Designing an antibody Fv against a BLUF domain protein

A tyrosine on a helix of the target, a BLUF domain-containing protein from Acidocella, lay between the antibody's two variable domains, touched by both VH and VL. All structures and binding effects described here were computed predictions, not measurements.

Target sequence: MPYSLLYVSRTLLKFPAGNAEVKNIVAVSLARNAGLDVTGALISTPSYFAQVLEGAQPAVAELMSSIRRDQRHAEVKILTEGEVPVRRFSNWSMAYSGYATYVDDYIEPFFALASPAQAARLSQRLIQLMLEFTRQEPGMKPGPSRL

Starting design: VH: DVQLQESGPSLVKPSQTLSLTCSVTGDLISLRSWSWIRKFPGNRLEYMGYVKLSGETNYNPSLKSRISITRDTSKNQYYLDLNSVTTEDTATYYCANGALEYWGQGTLVTVSA VL: DIVLTQSPATLSVTPGNSVSLSCRASQSVSNELHWYQQKSHESPRLLIKAASVRSSGIPSRFSGSGSGTDFTLSINSVETEDFGMYFCQQVEGFPQTFGGGTKLEIK

Predicted starting complex, target first:
Amino acid sequence: MPYSLLYVSRTLLKFPAGNAEVKNIVAVSLARNAGLDVTGALISTPSYFAQVLEGAQPAVAELMSSIRRDQRHAEVKILTEGEVPVRRFSNWSMAYSGYATYVDDYIEPFFALASPAQAARLSQRLIQLMLEFTRQEPGMKPGPSRL
Amino acid sequence: DVQLQESGPSLVKPSQTLSLTCSVTGDLISLRSWSWIRKFPGNRLEYMGYVKLSGETNYNPSLKSRISITRDTSKNQYYLDLNSVTTEDTATYYCANGALEYWGQGTLVTVSA
Amino acid sequence: DIVLTQSPATLSVTPGNSVSLSCRASQSVSNELHWYQQKSHESPRLLIKAASVRSSGIPSRFSGSGSGTDFTLSINSVETEDFGMYFCQQVEGFPQTFGGGTKLEIK
């Protein structure tokens, strides 16, 4: 069964200059995660990162060790982790990279005084947002990618 | 299921303060950002501002510090105060969450002598 | 402020036909453009986020496309419940701004 891990963190990148660094993160992650058979999604805003990783537990653990050491963010919080019946993401991709404050609404509560029960509901809301951003209908022209 | 309901006066005199309440059920206002939006006659929408989970606010510069958005987490309500109104502030006022996924039904406020 | 210009102002269509609604921004908003539907006597309903991402529960006949300054909302096989106002909104800059709307009406 695939292992799933969701985390959030505060970005230490300064924007707009940080957009170039986010592009570098995505390029490295696409290659590395494909090589590890890890799927999922990344959100980047001027305030936060959020990411879901799915794959074999040793591969996810290896990535997470590297992520915790990364100097481009701080206050890394694992929100959920464990085995799931099936993968929810078919590949790894950038779900969102942008400046919209409404995306922060999905992440900011985890840095406030949310209870454990509220954190569970909020985690499912965040995963659903990532699923919405990473699913595309066949045959439609997509908007510009922030990959 | 999150529901929002605006309440307040439907008629306000020029130079007075327009005060509206948004009552929220189905979610805790402490866990989201909350917005006010208004729709003028002629279908023009204007984003007025929001209050974050932290209590931090951000307002449309067009409202020039006439606006205040506050909240009471114990009542699960948040509020709009718009000072020194004129007839140009006649509009339907909506409350909504920060992502604009959930909207109230709207309340028409007429500013007239 | 970033100005969004929607065209046409009114669009008449026979149910079953497909339509496209235009939104043009005065400067690039990247993909940070949302679409809303508002029927008579109702509040706005979020249809599309970030130019092309359907919100949960929105029928697949609605789709969005475009980037930068030129955006399109497409409705395949318009249904009778689709008639009403459609607004675009940009969230790239602050203040967030809305377009003037397109009224979709029965032909």

Residues are numbered sequentially along each chain, not by an antibody scheme, which makes that tyrosine target Tyr102. Each variant was built from and compared with the reference, the best design up to that point.

The first variant carried arginine in place of VH Leu28 and valine in place of VL Ser56, and was predicted to bind far more weakly. No reliable pose emerged. Leu28 had only grazed target Gln118, whereas Ser56, in CDR-L2, had hydrogen-bonded to target Glu132. Losing that hydroxyl was a plausible cause, although the mutations were not separated.

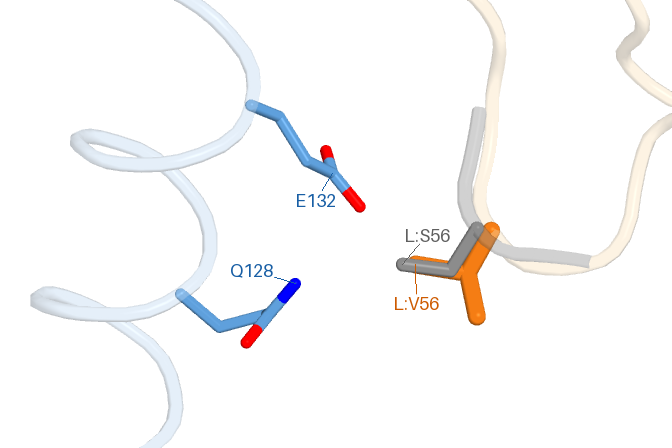
Valine (orange) in place of VL Ser56 (gray), laid onto the earlier pose beside target Gln128 and Glu132 (blue). Each close-up shows one of several predicted models, with close polar atoms joined by dashes; the discussion ignores those that don't recur across predictions.

Isoleucine in place of VH Glu56, with lysine in place of VL Arg54, was superior by the score and became the reference. Neither residue at VH position 56, in CDR-H2, held a steady contact. In CDR-L2, the arginine's salt bridge to target Glu137 gave way to a faint touch on target Glu132. These contacts did not explain the gain.

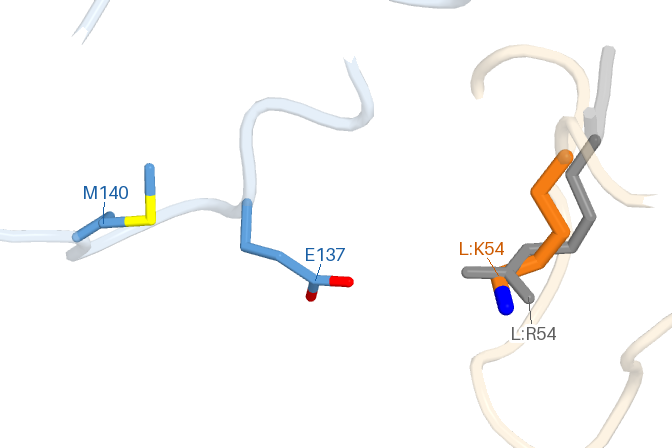
Lysine in place of VL Arg54, with target Glu137 and Met140.

Tyrosine in place of VL Ser55 left predicted binding about the same and was not kept. Both side chains merely brushed target Glu132, so the larger ring apparently found nothing useful to pack against.

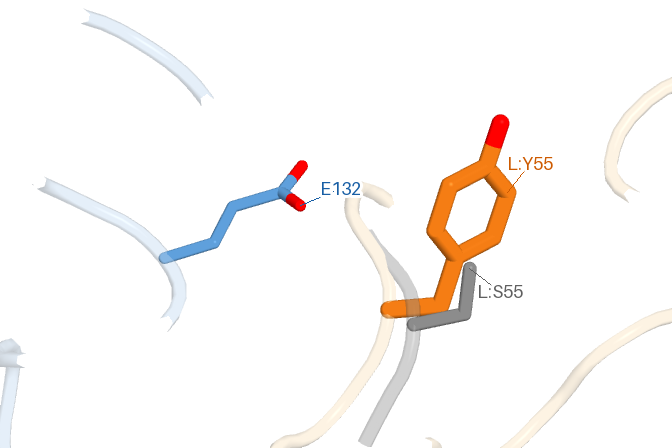
Tyrosine in place of VL Ser55, with target Glu132.

With glutamine in place of VH Arg32, the design was predicted to bind more tightly and became the reference. The CDR-H1 arginine had pressed against target Arg125, bringing like charges together. Glutamine, polar but neutral, scarcely reached that residue, so the benefit probably came from relieving repulsion.

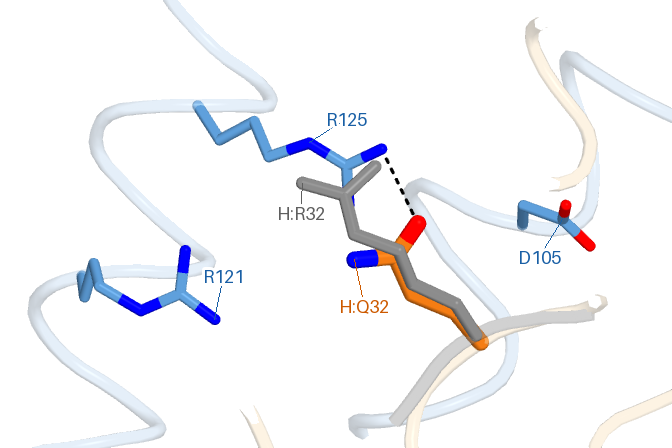
Glutamine in place of VH Arg32, with target Asp105, Arg121 and Arg125.

Serine in place of VL Lys49 and proline in place of VL Lys54 made a variant that was far inferior by the score and could not be placed with confidence. Framework Lys49 had formed a salt bridge with target Glu132, while Lys54 had only skimmed target Glu132 and Glu137. The lost charges, a loop distorted by proline, or both could have been responsible.

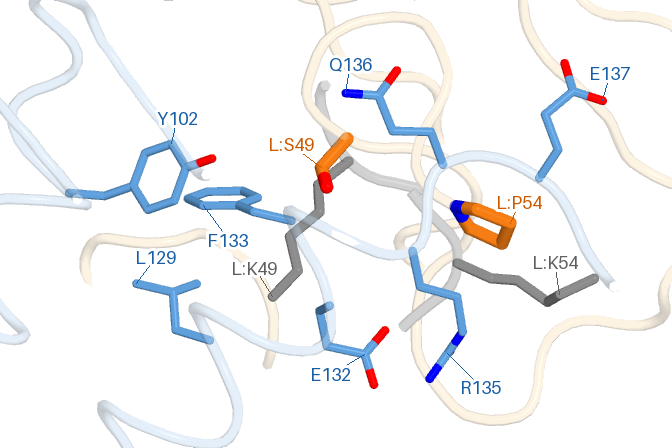
Serine and proline in place of VL Lys49 and Lys54, with target Leu129, Glu132, Phe133 and Glu137.

Aspartate in place of VH Leu31 gave a variant predicted to bind more weakly. The CDR-H1 leucine had rested against target Gln118. Aspartate hydrogen-bonded to that residue, formed a salt bridge with target Arg121, and contacted target Leu122 and Arg125. However, the pose shifted: VH Leu53 left target Glu108, VL Ser56 lost hydrogen bonds to target Gln128 and Glu132, and VH Glu101 approached the like-charged Glu132. Costs elsewhere seemed to outweigh the local gains.

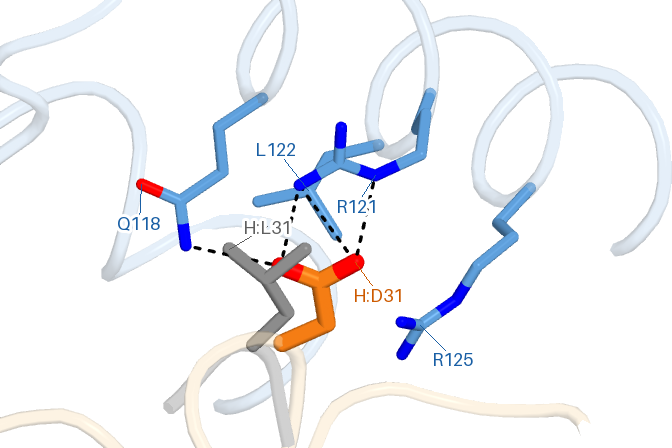
Aspartate in place of VH Leu31, with the old binder laid onto the new pose beside target Gln118, Arg121, Leu122 and Arg125.

In CDR-H3, proline in place of VH Ala99 and threonine in place of VH Glu101 were together superior by the score, and both were carried forward. Alanine had contacted only target Tyr102, whereas the proline ring also lay against target Asp105 and Tyr106. Threonine gave up glutamate's hydrogen bond to Tyr106 and salt bridge to target Arg125, but VH Asp27 now paired with that arginine, and VL Lys49 met target Leu129. Broader packing may have helped, though neither mutation was tested alone.

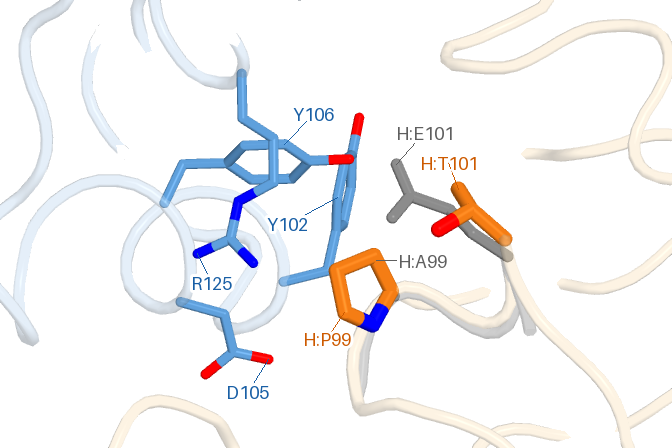
Proline and threonine in place of VH Ala99 and Glu101, with target Tyr102, Asp105, Tyr106 and Arg125.

Glutamine in place of both VH Gly26 and VL Ser52 scored about level with the reference, which stayed. VH Gln26 gained a backbone hydrogen bond with target Arg121. VL Gln52 lost serine's bond to the backbone of target Gly143 and only grazed target Met140. Gain and loss may have cancelled, or both may have mattered little.

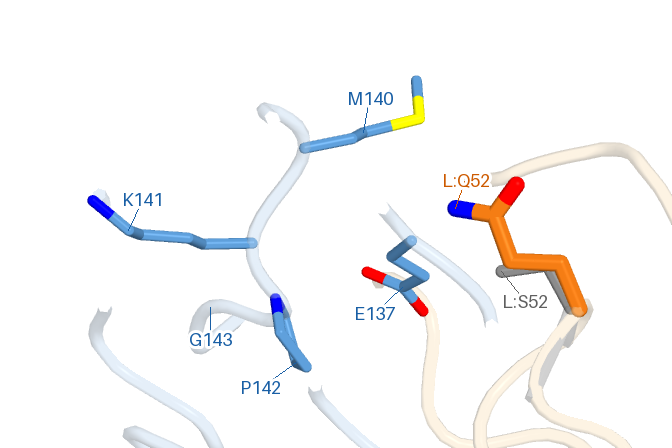
Glutamine in place of VL Ser52, with target Met140, Pro142 and Gly143.

The variant with tyrosine in place of VL Ala50 was predicted to bind much more weakly, and its pose was uncertain. The CDR-L2 alanine had lightly touched target Tyr102 and Phe133. A bulky ring probably could not fit between them, so a light contact need not mean spare room.

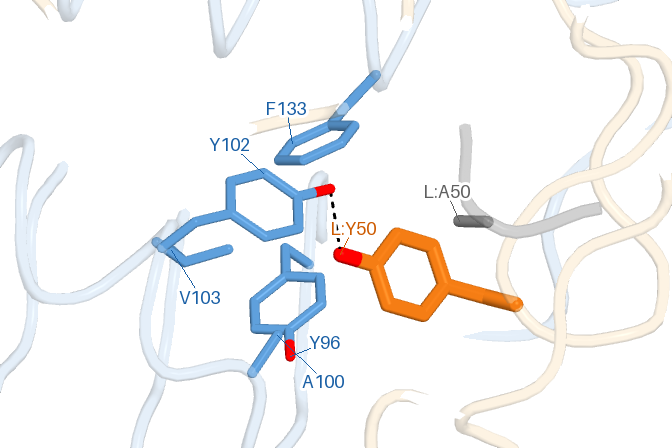
Tyrosine in place of VL Ala50, with target Tyr96, Tyr102 and Phe133.

Arginine in place of VL Val53, combined with isoleucine in place of VL Glu92, was far inferior by the score and yielded no dependable pose. Valine had nestled against target Glu132 and Phe133, and the CDR-L3 glutamate had paired with target Arg146. Either crowding a long, charged side chain into the valine's space or removing the salt bridge could have done the harm.

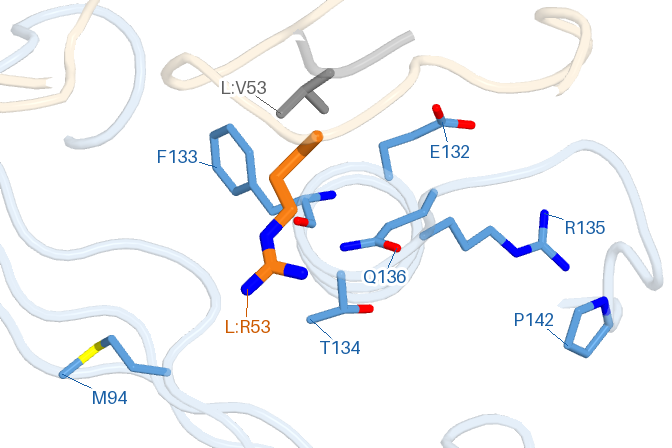
Arginine in place of VL Val53, with target Glu132, Phe133 and Pro142.

Asparagine in place of VL Val91 gave far weaker predicted binding, with no trustworthy model of the complex. This CDR-L3 valine had packed against target Tyr102. Because asparagine is similar in size but polar, the result suggested that the ring needed a nonpolar neighbour here.

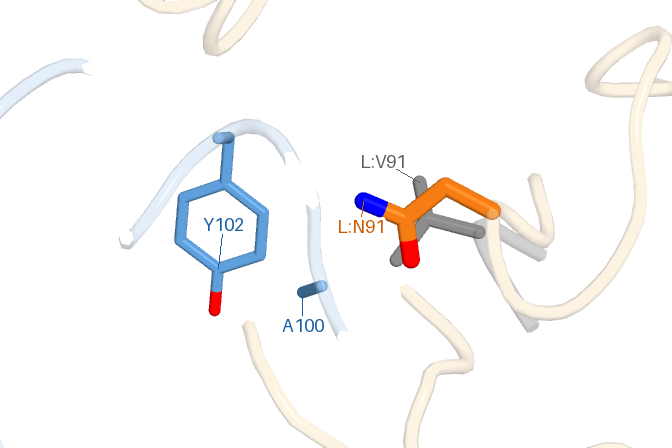
Asparagine in place of VL Val91, with target Ala100 and Tyr102.

With glycine in place of VL Lys49 and aspartate in place of VL Ser56, the design was far inferior by the score and had no settled pose. Lysine had lain along target Leu129 and Phe133 while pairing with Glu132, and serine had hydrogen-bonded to target Gln128 and Glu132. Removing a positive partner and adding a negative neighbour probably suited Glu132 poorly, but each mutation's share was unknown.

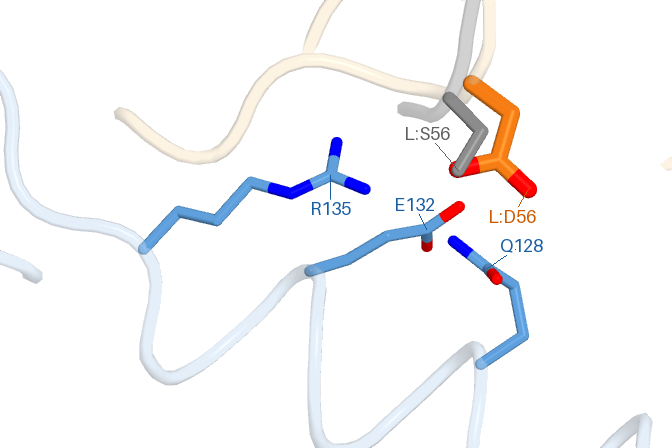
Aspartate in place of VL Ser56, laid onto the earlier pose beside target Gln128, Glu132 and Arg135.

A variant with alanine in place of VH Pro99 and aspartate in place of VL Glu32 was predicted to bind more weakly. Alanine kept target Tyr102 but lost Asp105 and Tyr106, while the CDR-L1 aspartate preserved glutamate's hydrogen bond and packing with target Tyr96. Elsewhere, VH Asp27 parted from target Arg125 and VL Lys49 from target Leu129. This fitted a useful role for proline without isolating it.

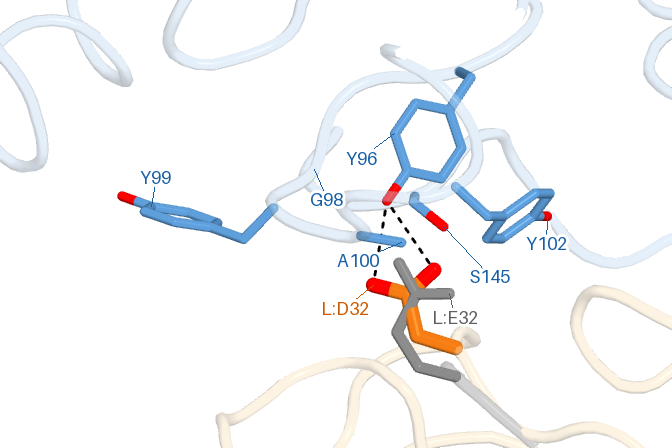
Aspartate in place of VL Glu32, with target Tyr96, Tyr99 and Tyr102.

Aspartate in place of VL Glu32, this time with serine in place of VL Glu92, was inferior by the score. The contacts with target Tyr96 again survived, but serine lost the salt bridge to target Arg146 and hardly reached target Tyr99. The VH Asp27 bridge to target Arg125 and some VL Ser56 hydrogen bonding also disappeared. The missing charge may have mattered, as may the shorter acid shared with the previous variant.

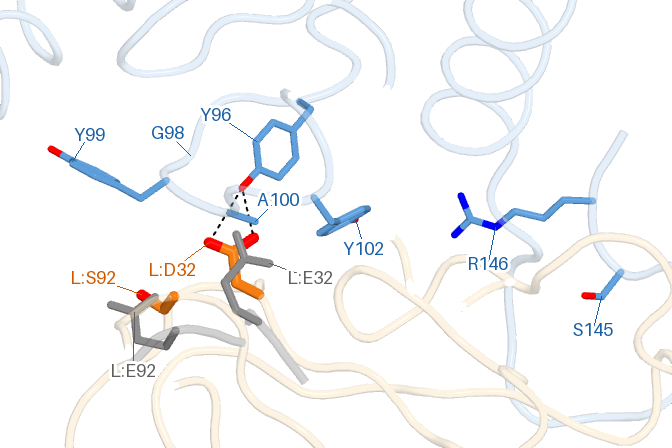
Aspartate and serine in place of VL Glu32 and Glu92, with target Tyr96, Tyr99 and Arg146.

Asparagine in place of VH Ser33 made no clear difference to the score and was not adopted. It retained serine's hydrogen bond to target Asp105, packed against that residue and added a bond to target Glu108. Extra polar contacts may only have repaid the cost of displacing water.

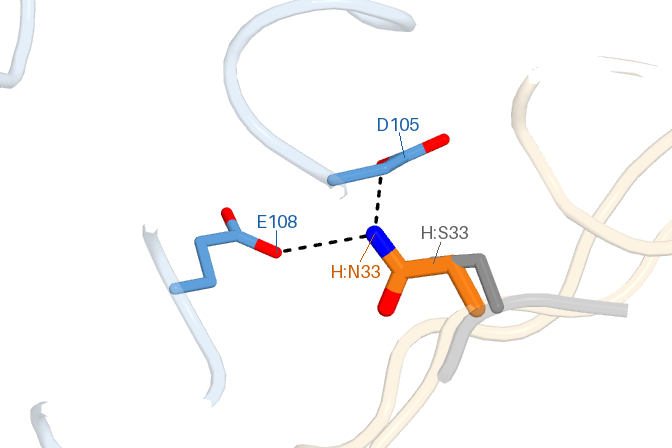
Asparagine in place of VH Ser33, with target Asp105 and Glu108.

The best design overall therefore carried VH Gln32, Ile56, Pro99 and Thr101, together with VL Lys54. It was predicted to bind far more tightly than the start, with a confidently modelled interface in which Lys54 did form a salt bridge with target Glu137.

Final design: VH: DVQLQESGPSLVKPSQTLSLTCSVTGDLISLQSWSWIRKFPGNRLEYMGYVKLSGITNYNPSLKSRISITRDTSKNQYYLDLNSVTTEDTATYYCANGPLTYWGQGTLVTVSA VL: DIVLTQSPATLSVTPGNSVSLSCRASQSVSNELHWYQQKSHESPRLLIKAASVKSSGIPSRFSGSGSGTDFTLSINSVETEDFGMYFCQQVEGFPQTFGGGTKLEIK

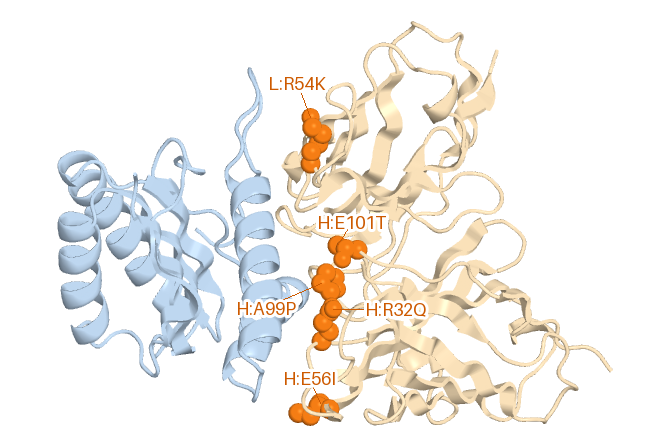
The final complex, with the target pale blue, the binder pale orange and side chains that differ from the start as orange spheres.

For this target, the predictions favored compact, nonpolar side chains around Tyr102: valine at VL 91, alanine at VL 50 and probably proline at VH 99. Around target Glu132 and Phe133, they favored keeping the positive VL Lys49, the hydrophobic VL Val53 and the hydroxyl of VL Ser56, although each was changed only alongside another residue. Acidic VH Asp27 and VL Glu92 met target arginines, VL Glu32 engaged target Tyr96, and neutral glutamine at VH 32 was preferred beside target Arg125.

The changes to avoid, by the same predictions, were positive charge facing target Arg125, bulk at VL 50, polarity at VL 91, stripping target Glu132 of its partners, and new local contacts that came at the price of shifting the rest of the interface.